# A nanobody against a Hyphomonas GDSL family lipase

A methionine on a helix of the target, a GDSL family lipase from Hyphomonas, is the most distinctive residue of the site: all three binding loops (CDRs) of the starting nanobody reach it, as does the framework. Every structure and effect described here is predicted, with no input from binding measurements.

Target sequence: MVFLGDSLTAGFGLAAEEALPEQVANVLKAEGIEARVVNAGVSGDTTANGLARFDWSVTAANADMVVIALGANDYLMGITPELAKQNLSAIIQKAKDNNIDCILVDLQPRSAMEEGGRDAAFASIYPDLAAQFGLIYYPSLMNGVENQPDLLQSDGLHPTSQGVRVMAENLAHFLEPVIERYE

Starting binder sequence: QVQLVESGGGLVQAGGSLRLSCAASGATISSLTVTWFRQAPGKEREFVAAVLNFDGTTTYLPSVKGRFTISRDNAKNTVYLQMSSLKPEDTAVYYCGGLRITGFWLSGLKWYWGQGTQVTVSS

Co-folded model of the target and the binder:
Amino acid sequence: MVFLGDSLTAGFGLAAEEALPEQVANVLKAEGIEARVVNAGVSGDTTANGLARFDWSVTAANADMVVIALGANDYLMGITPELAKQNLSAIIQKAKDNNIDCILVDLQPRSAMEEGGRDAAFASIYPDLAAQFGLIYYPSLMNGVENQPDLLQSDGLHPTSQGVRVMAENLAHFLEPVIERYE
Amino acid sequence: QVQLVESGGGLVQAGGSLRLSCAASGATISSLTVTWFRQAPGKEREFVAAVLNFDGTTTYLPSVKGRFTISRDNAKNTVYLQMSSLKPEDTAVYYCGGLRITGFWLSGLKWYWGQGTQVTVSS
Repeated sequence: MVFLGDSLTAGFGLAAEEALPEQVANVLKAEGIEARVVNAGVSGDTTANGLARFDWSVTAANADMVVIALGANDYLMGITPELAKQNLSAIIQKAKDNNIDCILVDLQPRSAMEEGGRDAAFASIYPDLAAQFGLIYYPSLMNGVENQPDLLQSDGLHPTSQGVRVMAENLAHFLEPVIERYE
Repeated sequence: QVQLVESGGGLVQAGGSLRLSCAASGATISSLTVTWFRQAPGKEREFVAAVLNFDGTTTYLPSVKGRFTISRDNAKNTVYLQMSSLKPEDTAVYYCGGLRITGFWLSGLKWYWGQGTQVTVSS
């Protein structure tokens, strides 16, 4: 499975083996499940960047499954929810056209103070696309970490190595029945 | 009070270069994620380039990658957009936006906007 993502996938500020895809594989292995993971995280990537590199990062890696975790940088950089949704829709369509199963990871952006309705529009992208395309949907990447200052780096955004282990346990548990369908 | 002021726009022939400036006051420029946007008449605002506050990572719209360079000069409290190999399709009002984050995860975001600077690329 290929993890198409940004710094939260790439492992910003961490050793390569401490990154989320690698720790997901470790958790699955500890449960007796062998899964090939590819870390296709690029720090700073938007949904447009992920779309532009889909063929190289996902299709050329011979993926059966893509875990899509993009949009945080779109939100941070002021890209409109409409454009981010269009790009994610195009990524999903490319995966479907190549017979690659999609898992859509929701980011749960929660700043309401400066954006008016933008936070709600951004938050709705993920459940809307999951419903539209019938996707496997993971509702919160930062579950167990987002309100835990000790699990976040000093920037308040990126998890520590322990924070990644919490995220990986939650995500691996979610993925177990999904991977078992593949045989 | 945080203020951002753009400058450096103008008229240039296709193939030419311009350097845009986004000067900050009321905050240290490195405390902000700074994004350049552009908007042509009748079109939606478009992301161009950003420099992330937490690590200085730069990100570009794919169509400008290799032609535009965003950089940060902390001593002058300014972010630059160096534009080269300009095309008529780059004609727009260019805006800088600064994002300050005060909460954990994607919370406590505050945006600050410049007034824009016109870039016109003639064929």

Numbering is sequential along each chain and follows no antibody scheme, and the methionine is target Met77. Each round applies script-chosen replacements to the working design, the best binder so far in the predictions.

## The surface around target Leu76 and Met77

Round 1 changes binder leucine 52 to tyrosine in CDR2, with leucine 106 to isoleucine and tryptophan 111 to lysine in CDR3. Leu52 rests on target Met77, Leu106 on target Tyr75, Leu76 and Pro109, and Trp111 on target Leu76, Met77 and Gly78. The combination appears highly detrimental to predicted binding. No reliable complex emerges, possibly because the cover over one hydrophobic patch is disturbed in several places at once.

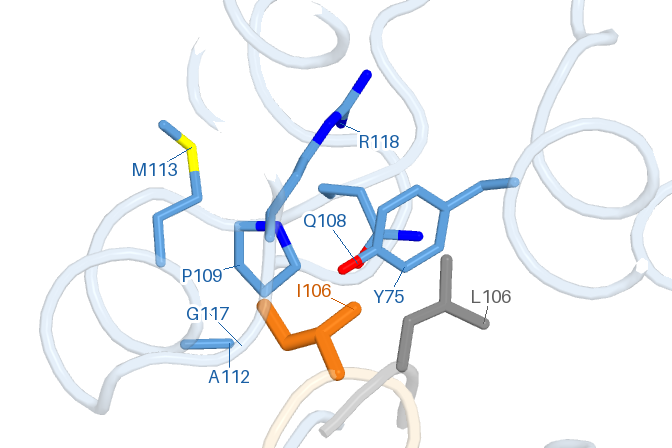
Leucine 106 to isoleucine (old side chain gray, new orange) is shown with target residues in blue, including Tyr75 and Pro109. In every panel, a dashed line is a polar contact in that particular model; the text goes by what most predictions agree on, which may be fewer bonds.

Round 2 changes leucine 99 to phenylalanine in CDR3, where the leucine lies against target Leu76. Carrying this replacement, the binder is predicted to bind far worse than the working design. It cannot be placed on the target with confidence. Both side chains are hydrophobic, so the larger, more rigid ring is the likely difficulty.

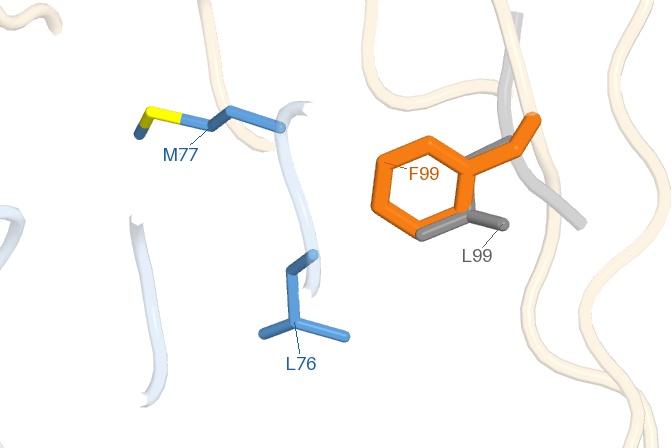
Leucine 99 to phenylalanine is shown beside target Leu76 and Met77.

## CDR2 and the edges of the interface

Round 3 changes phenylalanine 54 to asparagine in CDR2. The ring contacts target Phe12, Asp155, Leu157 and His158. With asparagine swapped in, the binder ends up much weaker in the prediction. Its position becomes uncertain, which suggests that a small polar amide cannot stand in for a ring among these aromatic and aliphatic neighbours.

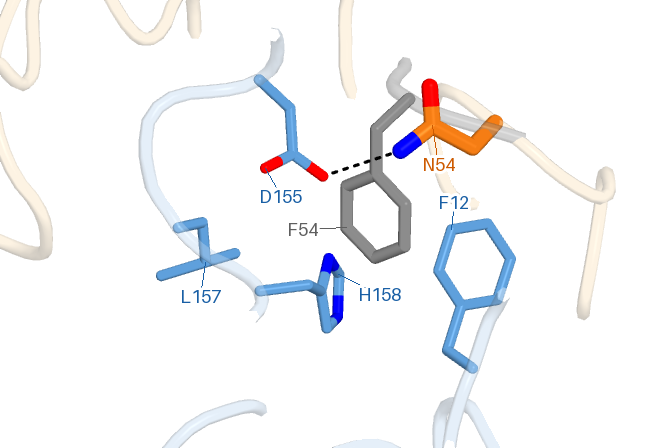
Phenylalanine 54 to asparagine is shown with target Phe12, Asp155, Leu157 and His158.

Round 4 combines leucine 52 to arginine and threonine 57 to asparagine in CDR2 with glycine 108 to phenylalanine in CDR3. Leu52 meets target Met77, while Thr57 only grazes target Ser43 and Gly44, and Gly108 target Ser111. Relative to the working design, the set makes a far poorer predicted binder. No dependable pose results. A charge beside the methionine is a plausible cause, though the other replacements may contribute.

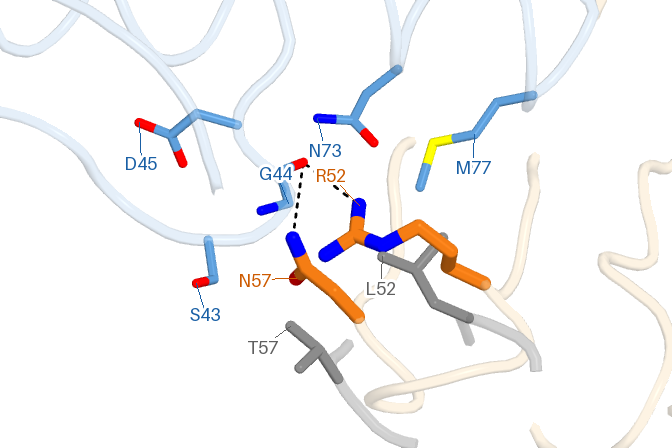
Leucine 52 to arginine and threonine 57 to asparagine are shown near target Ser43, Gly44 and Met77.

Round 5 changes alanine 50 to valine and threonine 59 to serine in CDR2, and lysine 110 to histidine in CDR3. Ala50 and Thr59 both touch target Met77, Thr59 also hydrogen-bonds to the target Gly44 backbone, and Lys110 has no lasting contact. The net result is much poorer predicted binding. The model finds no convincing arrangement. Valine may crowd the methionine while serine covers less of it, but these effects are not separated.

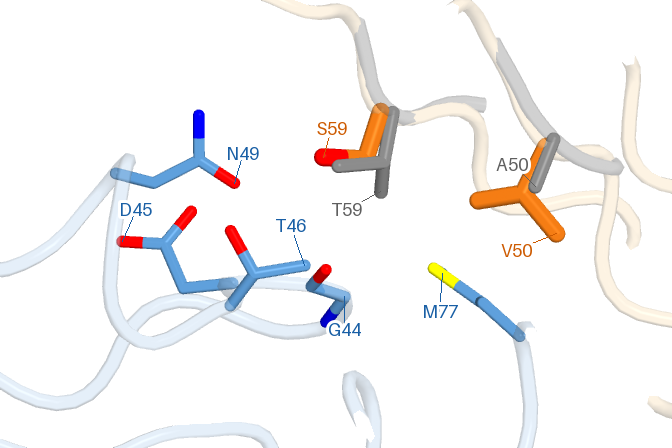
Threonine 59 to serine and alanine 50 to valine are overlaid on the earlier pose, near target Gly44, Asn49 and Met77.

Round 6 changes only lysine 110 to phenylalanine, at that CDR3 position without a steady partner. As far as predicted binding goes, the replacement is about neutral. The ring also makes no lasting contact, which probably explains the tolerance. The starting sequence remains the working design.

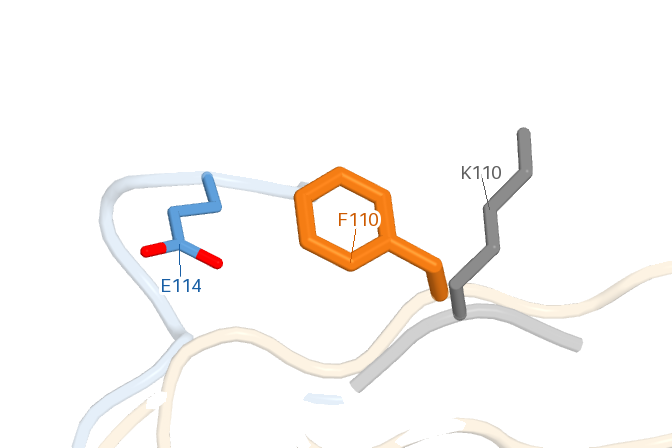
Lysine 110 to phenylalanine is shown with target Glu114.

Round 7 changes aspartate 55 to valine in CDR2, where the aspartate lies against target Phe12. The replacement appears beneficial to predicted binding and enters the working design. Val55 keeps that contact and adds target Ser43. Nearby, binder Leu52, Phe54 and Thr57 gain target Asn73, Ser7 and Met77 respectively, although binder Thr59 and Trp105 lose some packing. A nonpolar side chain probably suits the target's phenyl ring better than a carboxylate, which is costly to remove from water.

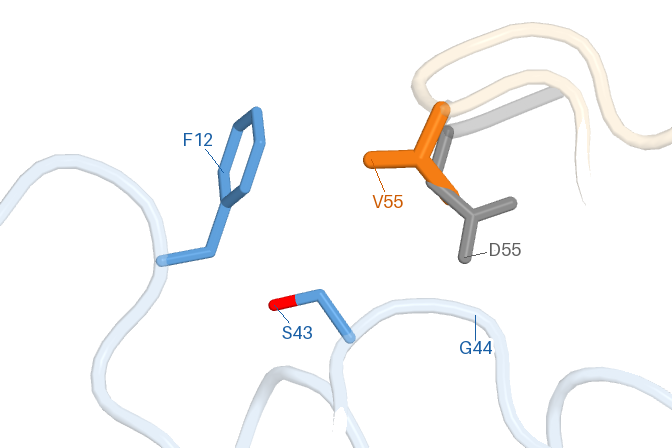
Aspartate 55 to valine is shown by target Phe12, Ser43 and Gly44, with the old binder laid onto the new pose.

## The CDR3 loop and the centre of CDR2

Round 8 changes threonine 57 to serine in CDR2, with arginine 100 to lysine and tryptophan 105 to glycine in CDR3. Thr57 touches target Gly44 and Met77, Arg100 has no steady partner, and Trp105 lies among target Leu8, Met142, Glu146 and Leu157. Carrying all three, the binder is expected to bind worse than the working design. Ser57 and Gly105 retain hydrogen bonds to the backbone of target Gly44 and Gly156 respectively, but the methionine contact and the indole packing disappear. Those losses may matter in this combination, though no single replacement can be blamed.

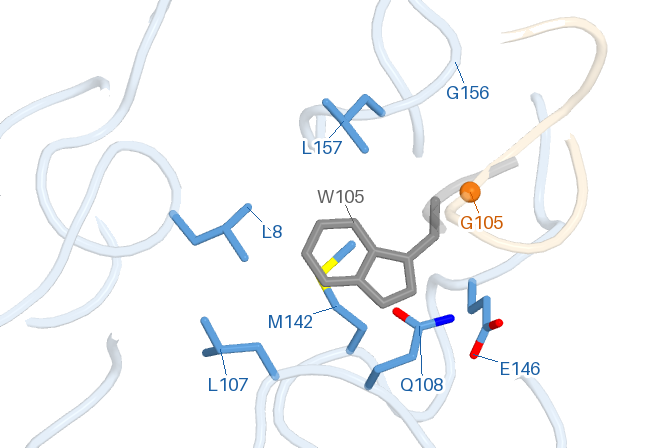
Tryptophan 105 to glycine is shown among target Leu8, Met142, Glu146, Gly156 and Leu157.

Round 9 combines leucine 52 to glutamate in CDR2 with glycine 103 to threonine and leucine 109 to tyrosine in CDR3. Leu52 now sits among target Gly44, Asn73, Leu76 and Met77, Gly103 brushes target Gly156, and Leu109 rests on target Tyr75. With these swapped in, predicted binding ends up far weaker. No trustworthy pose is found, and a carboxylate in the leucine's largely nonpolar niche is one likely cause.

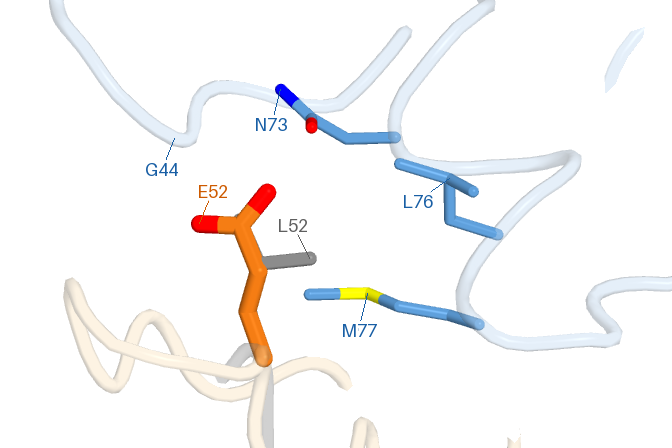
Leucine 52 to glutamate is overlaid on the earlier pose, among target Gly44, Asn73, Leu76 and Met77.

Round 10 changes phenylalanine 54 to tyrosine in CDR2, with phenylalanine 104 to tyrosine and serine 107 to arginine in CDR3. Phe54 contacts target Ser7, Phe12, Leu157 and His158, Phe104 covers target Pro149 and Leu152, and Ser107 skims target Arg110 and Ser111. Relative to the working design, the set makes a better predicted binder, and all three are kept.

Binder Tyr54 preserves the ring contacts and adds hydrogen bonds to target Ser7 and Asn73, while binder Tyr104 packs as before. Binder Arg107 forms a salt bridge with target Glu146 and hydrogen-bonds to the backbone of target Gln108 and Arg110, despite the latter's like charge. The new polar contacts plausibly explain the gain, but the credit cannot be divided.

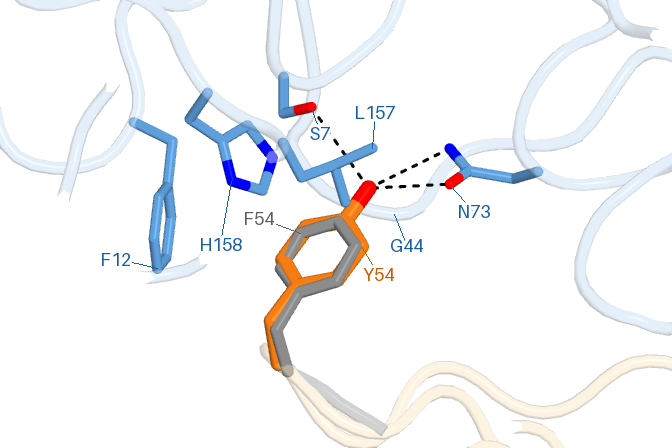
Phenylalanine 54 to tyrosine is shown with target Ser7, Phe12, Asn73 and His158.

Round 11 changes leucine 52 to tryptophan, at the CDR2 position bordered by target Gly44, Asn73, Leu76 and Met77. The bottom line is much poorer predicted binding. The complex is no longer modelled with confidence. Hydrophobicity alone seems insufficient, as the indole is probably too large for the space.

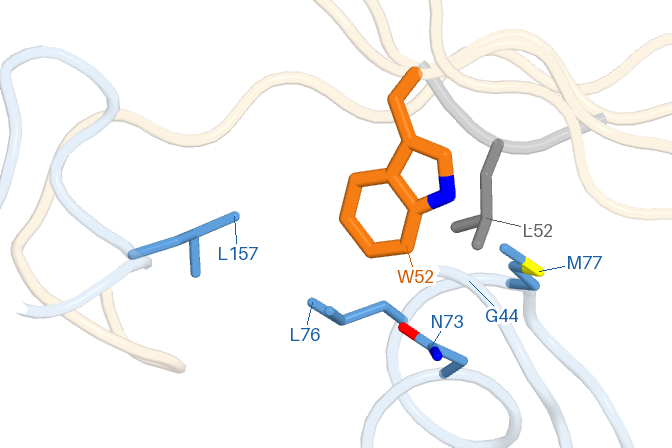
Leucine 52 to tryptophan is shown among target Gly44, Asn73, Leu76 and Met77.

Round 12 changes leucine 99 to alanine, tryptophan 105 to glycine and glycine 108 to serine, all in CDR3. Leu99 touches target Leu76, and Gly108 has no steady partner. Trp105 packs widely, including against target Leu8, Ala72 and Met142, and hydrogen-bonds to the target Leu107 backbone. As far as predicted binding goes, the set is beneficial, and it is carried forward.

Binder Ala99 scarcely reaches target Leu76, Gly105 keeps only its backbone bond to target Gly156, and Ser108 stays free. Binder Leu109 and Trp111 gain packing on target Leu76 and Met77 respectively. The contacts do not readily explain the improvement, although the loop may settle differently. Because Gly105 also features in the poorer variant of round 8, the accompanying replacements or the changed background seem to matter.

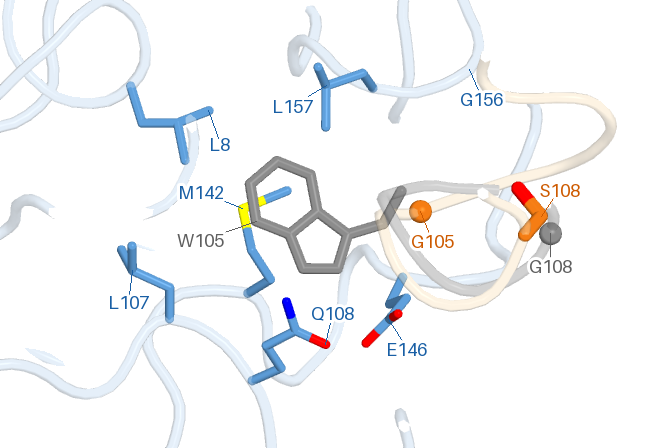
Tryptophan 105 to glycine and glycine 108 to serine are shown with target Leu8, Leu107, Met142 and Gly156.

## Contacts near target Ser7, Asn73 and Glu146

Round 13 changes tyrosine 54 to leucine in CDR2, with tyrosine 104 to histidine and leucine 109 to asparagine in CDR3. Tyr54 hydrogen-bonds to target Ser7 and Asn73, Tyr104 covers target Asn147, Pro149 and Leu152, and Leu109 meets target Tyr75 and Leu76. Carrying these replacements, the binder is computed to bind far worse than the working design. Leu54 has no steady contact, and His104 and Asn109 make only glancing ones. Loosening three patches together probably outweighs a restored salt bridge between binder Arg107 and target Glu146.

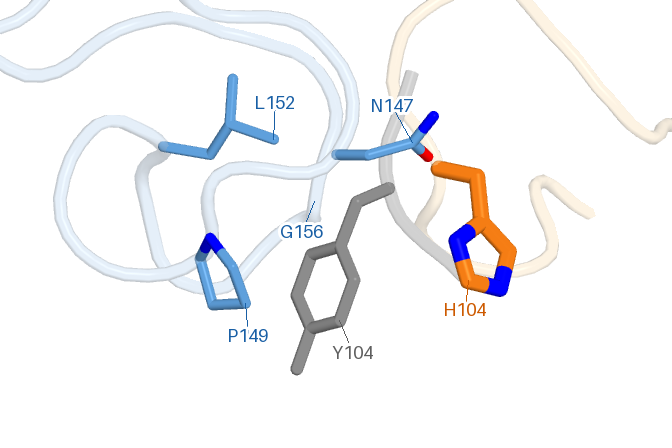
Tyrosine 104 to histidine is shown with target Asn147, Pro149, Leu152 and Gly156.

Round 14 changes arginine 107 to proline in CDR3. In the current working design, the arginine only brushes target Ala112 and Glu146. With proline swapped in, the binder ends up weaker in the prediction. Pro107 packs against target Pro109 and binder Ile101 gains target Leu76, so the contacts do not account for the decline. Proline may constrain the loop, or the positive charge may be missed.

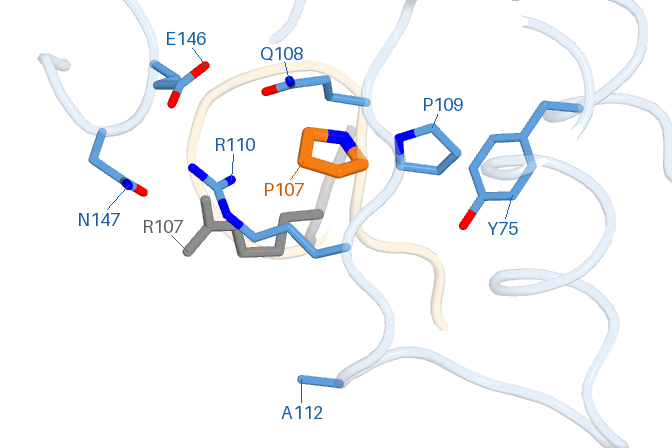
Arginine 107 to proline is shown near target Pro109, Ala112 and Glu146.

Round 15 changes leucine 52 to glutamate alone, in the CDR2 niche formed by target Gly44, Asn73, Leu76 and Met77. Relative to the working design, this makes a far poorer predicted binder. Glu52 has only marginal contacts, and binder Tyr54 loses its hydrogen bonds to target Ser7 and Asn73. The leucine therefore seems both to fill the niche and to help position the nearby tyrosine.

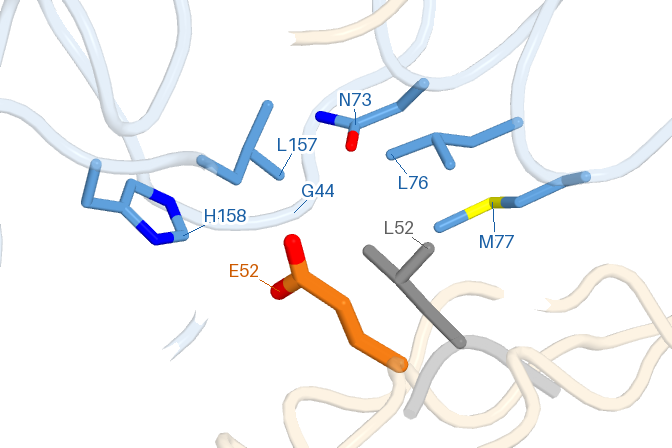
Leucine 52 to glutamate is shown with target Gly44, Asn73, Leu76, Met77 and His158.

Round 16 changes leucine 52 to proline in CDR2, with tyrosine 104 to tryptophan and glycine 105 to tryptophan in CDR3. Leu52 fills the same niche, Tyr104 covers target Asn147, Pro149 and Leu152, and Gly105 bonds to the target Gly156 backbone. The net result is much poorer predicted binding. The pose shifts, with Trp104 reaching target Leu8, Ala72, Leu76 and Leu157, and Trp105 target Met142 and Glu146. Binder Pro52 makes no steady contact, and binder Tyr54 loses target Ser7. The added aromatic packing apparently cannot offset a dislodged CDR2.

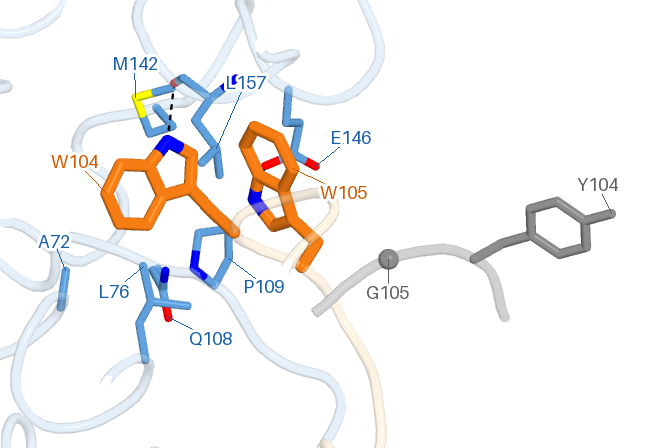
Tyrosine 104 to tryptophan and glycine 105 to tryptophan are shown near target Leu76, Met142 and Glu146, with the old binder laid onto the new pose.

## The whole interface

The best design comes from round 12. It has a confidently modelled interface and is predicted to bind far better than the start, from which it differs by Tyr54, Val55, Ala99, Tyr104, Gly105, Arg107 and Ser108.

Final binder sequence: QVQLVESGGGLVQAGGSLRLSCAASGATISSLTVTWFRQAPGKEREFVAAVLNYVGTTTYLPSVKGRFTISRDNAKNTVYLQMSSLKPEDTAVYYCGGARITGYGLRSLKWYWGQGTQVTVSS

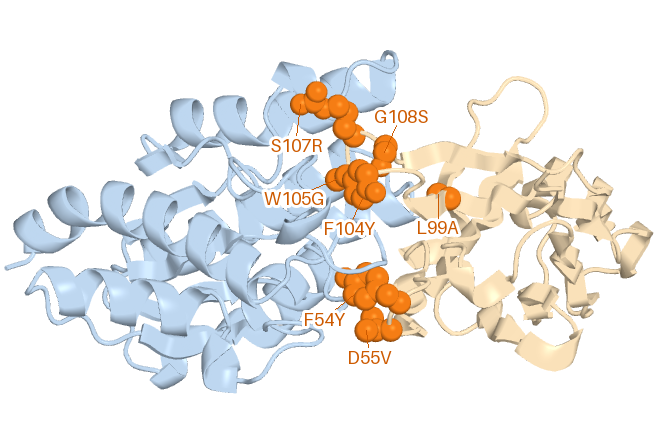
The final complex shows the target in pale blue and the binder in pale orange, with side chains that differ from the start as orange spheres.

The predictions favor a close-fitting, nonpolar cover over target Tyr75, Leu76 and Met77, supplied by binder Ala50, Leu52, Leu106, Leu109 and Trp111. Leucine is the clearest preference at binder position 52, since every variant replacing it fares far worse, including glutamate and tryptophan on their own. Binder position 54 favors an aromatic ring, with tyrosine also reaching target Ser7 and Asn73, and position 55 favors nonpolar valine over aspartate beside target Phe12. In CDR3, the favored arrangement has a ring at 104 over target Pro149 and Leu152 and a backbone hydrogen bond from 105 to target Gly156, which needs no large side chain. The predictions argue against charge or extra bulk at binder position 52, loss of the ring at 54, phenylalanine at 99 and proline at 107.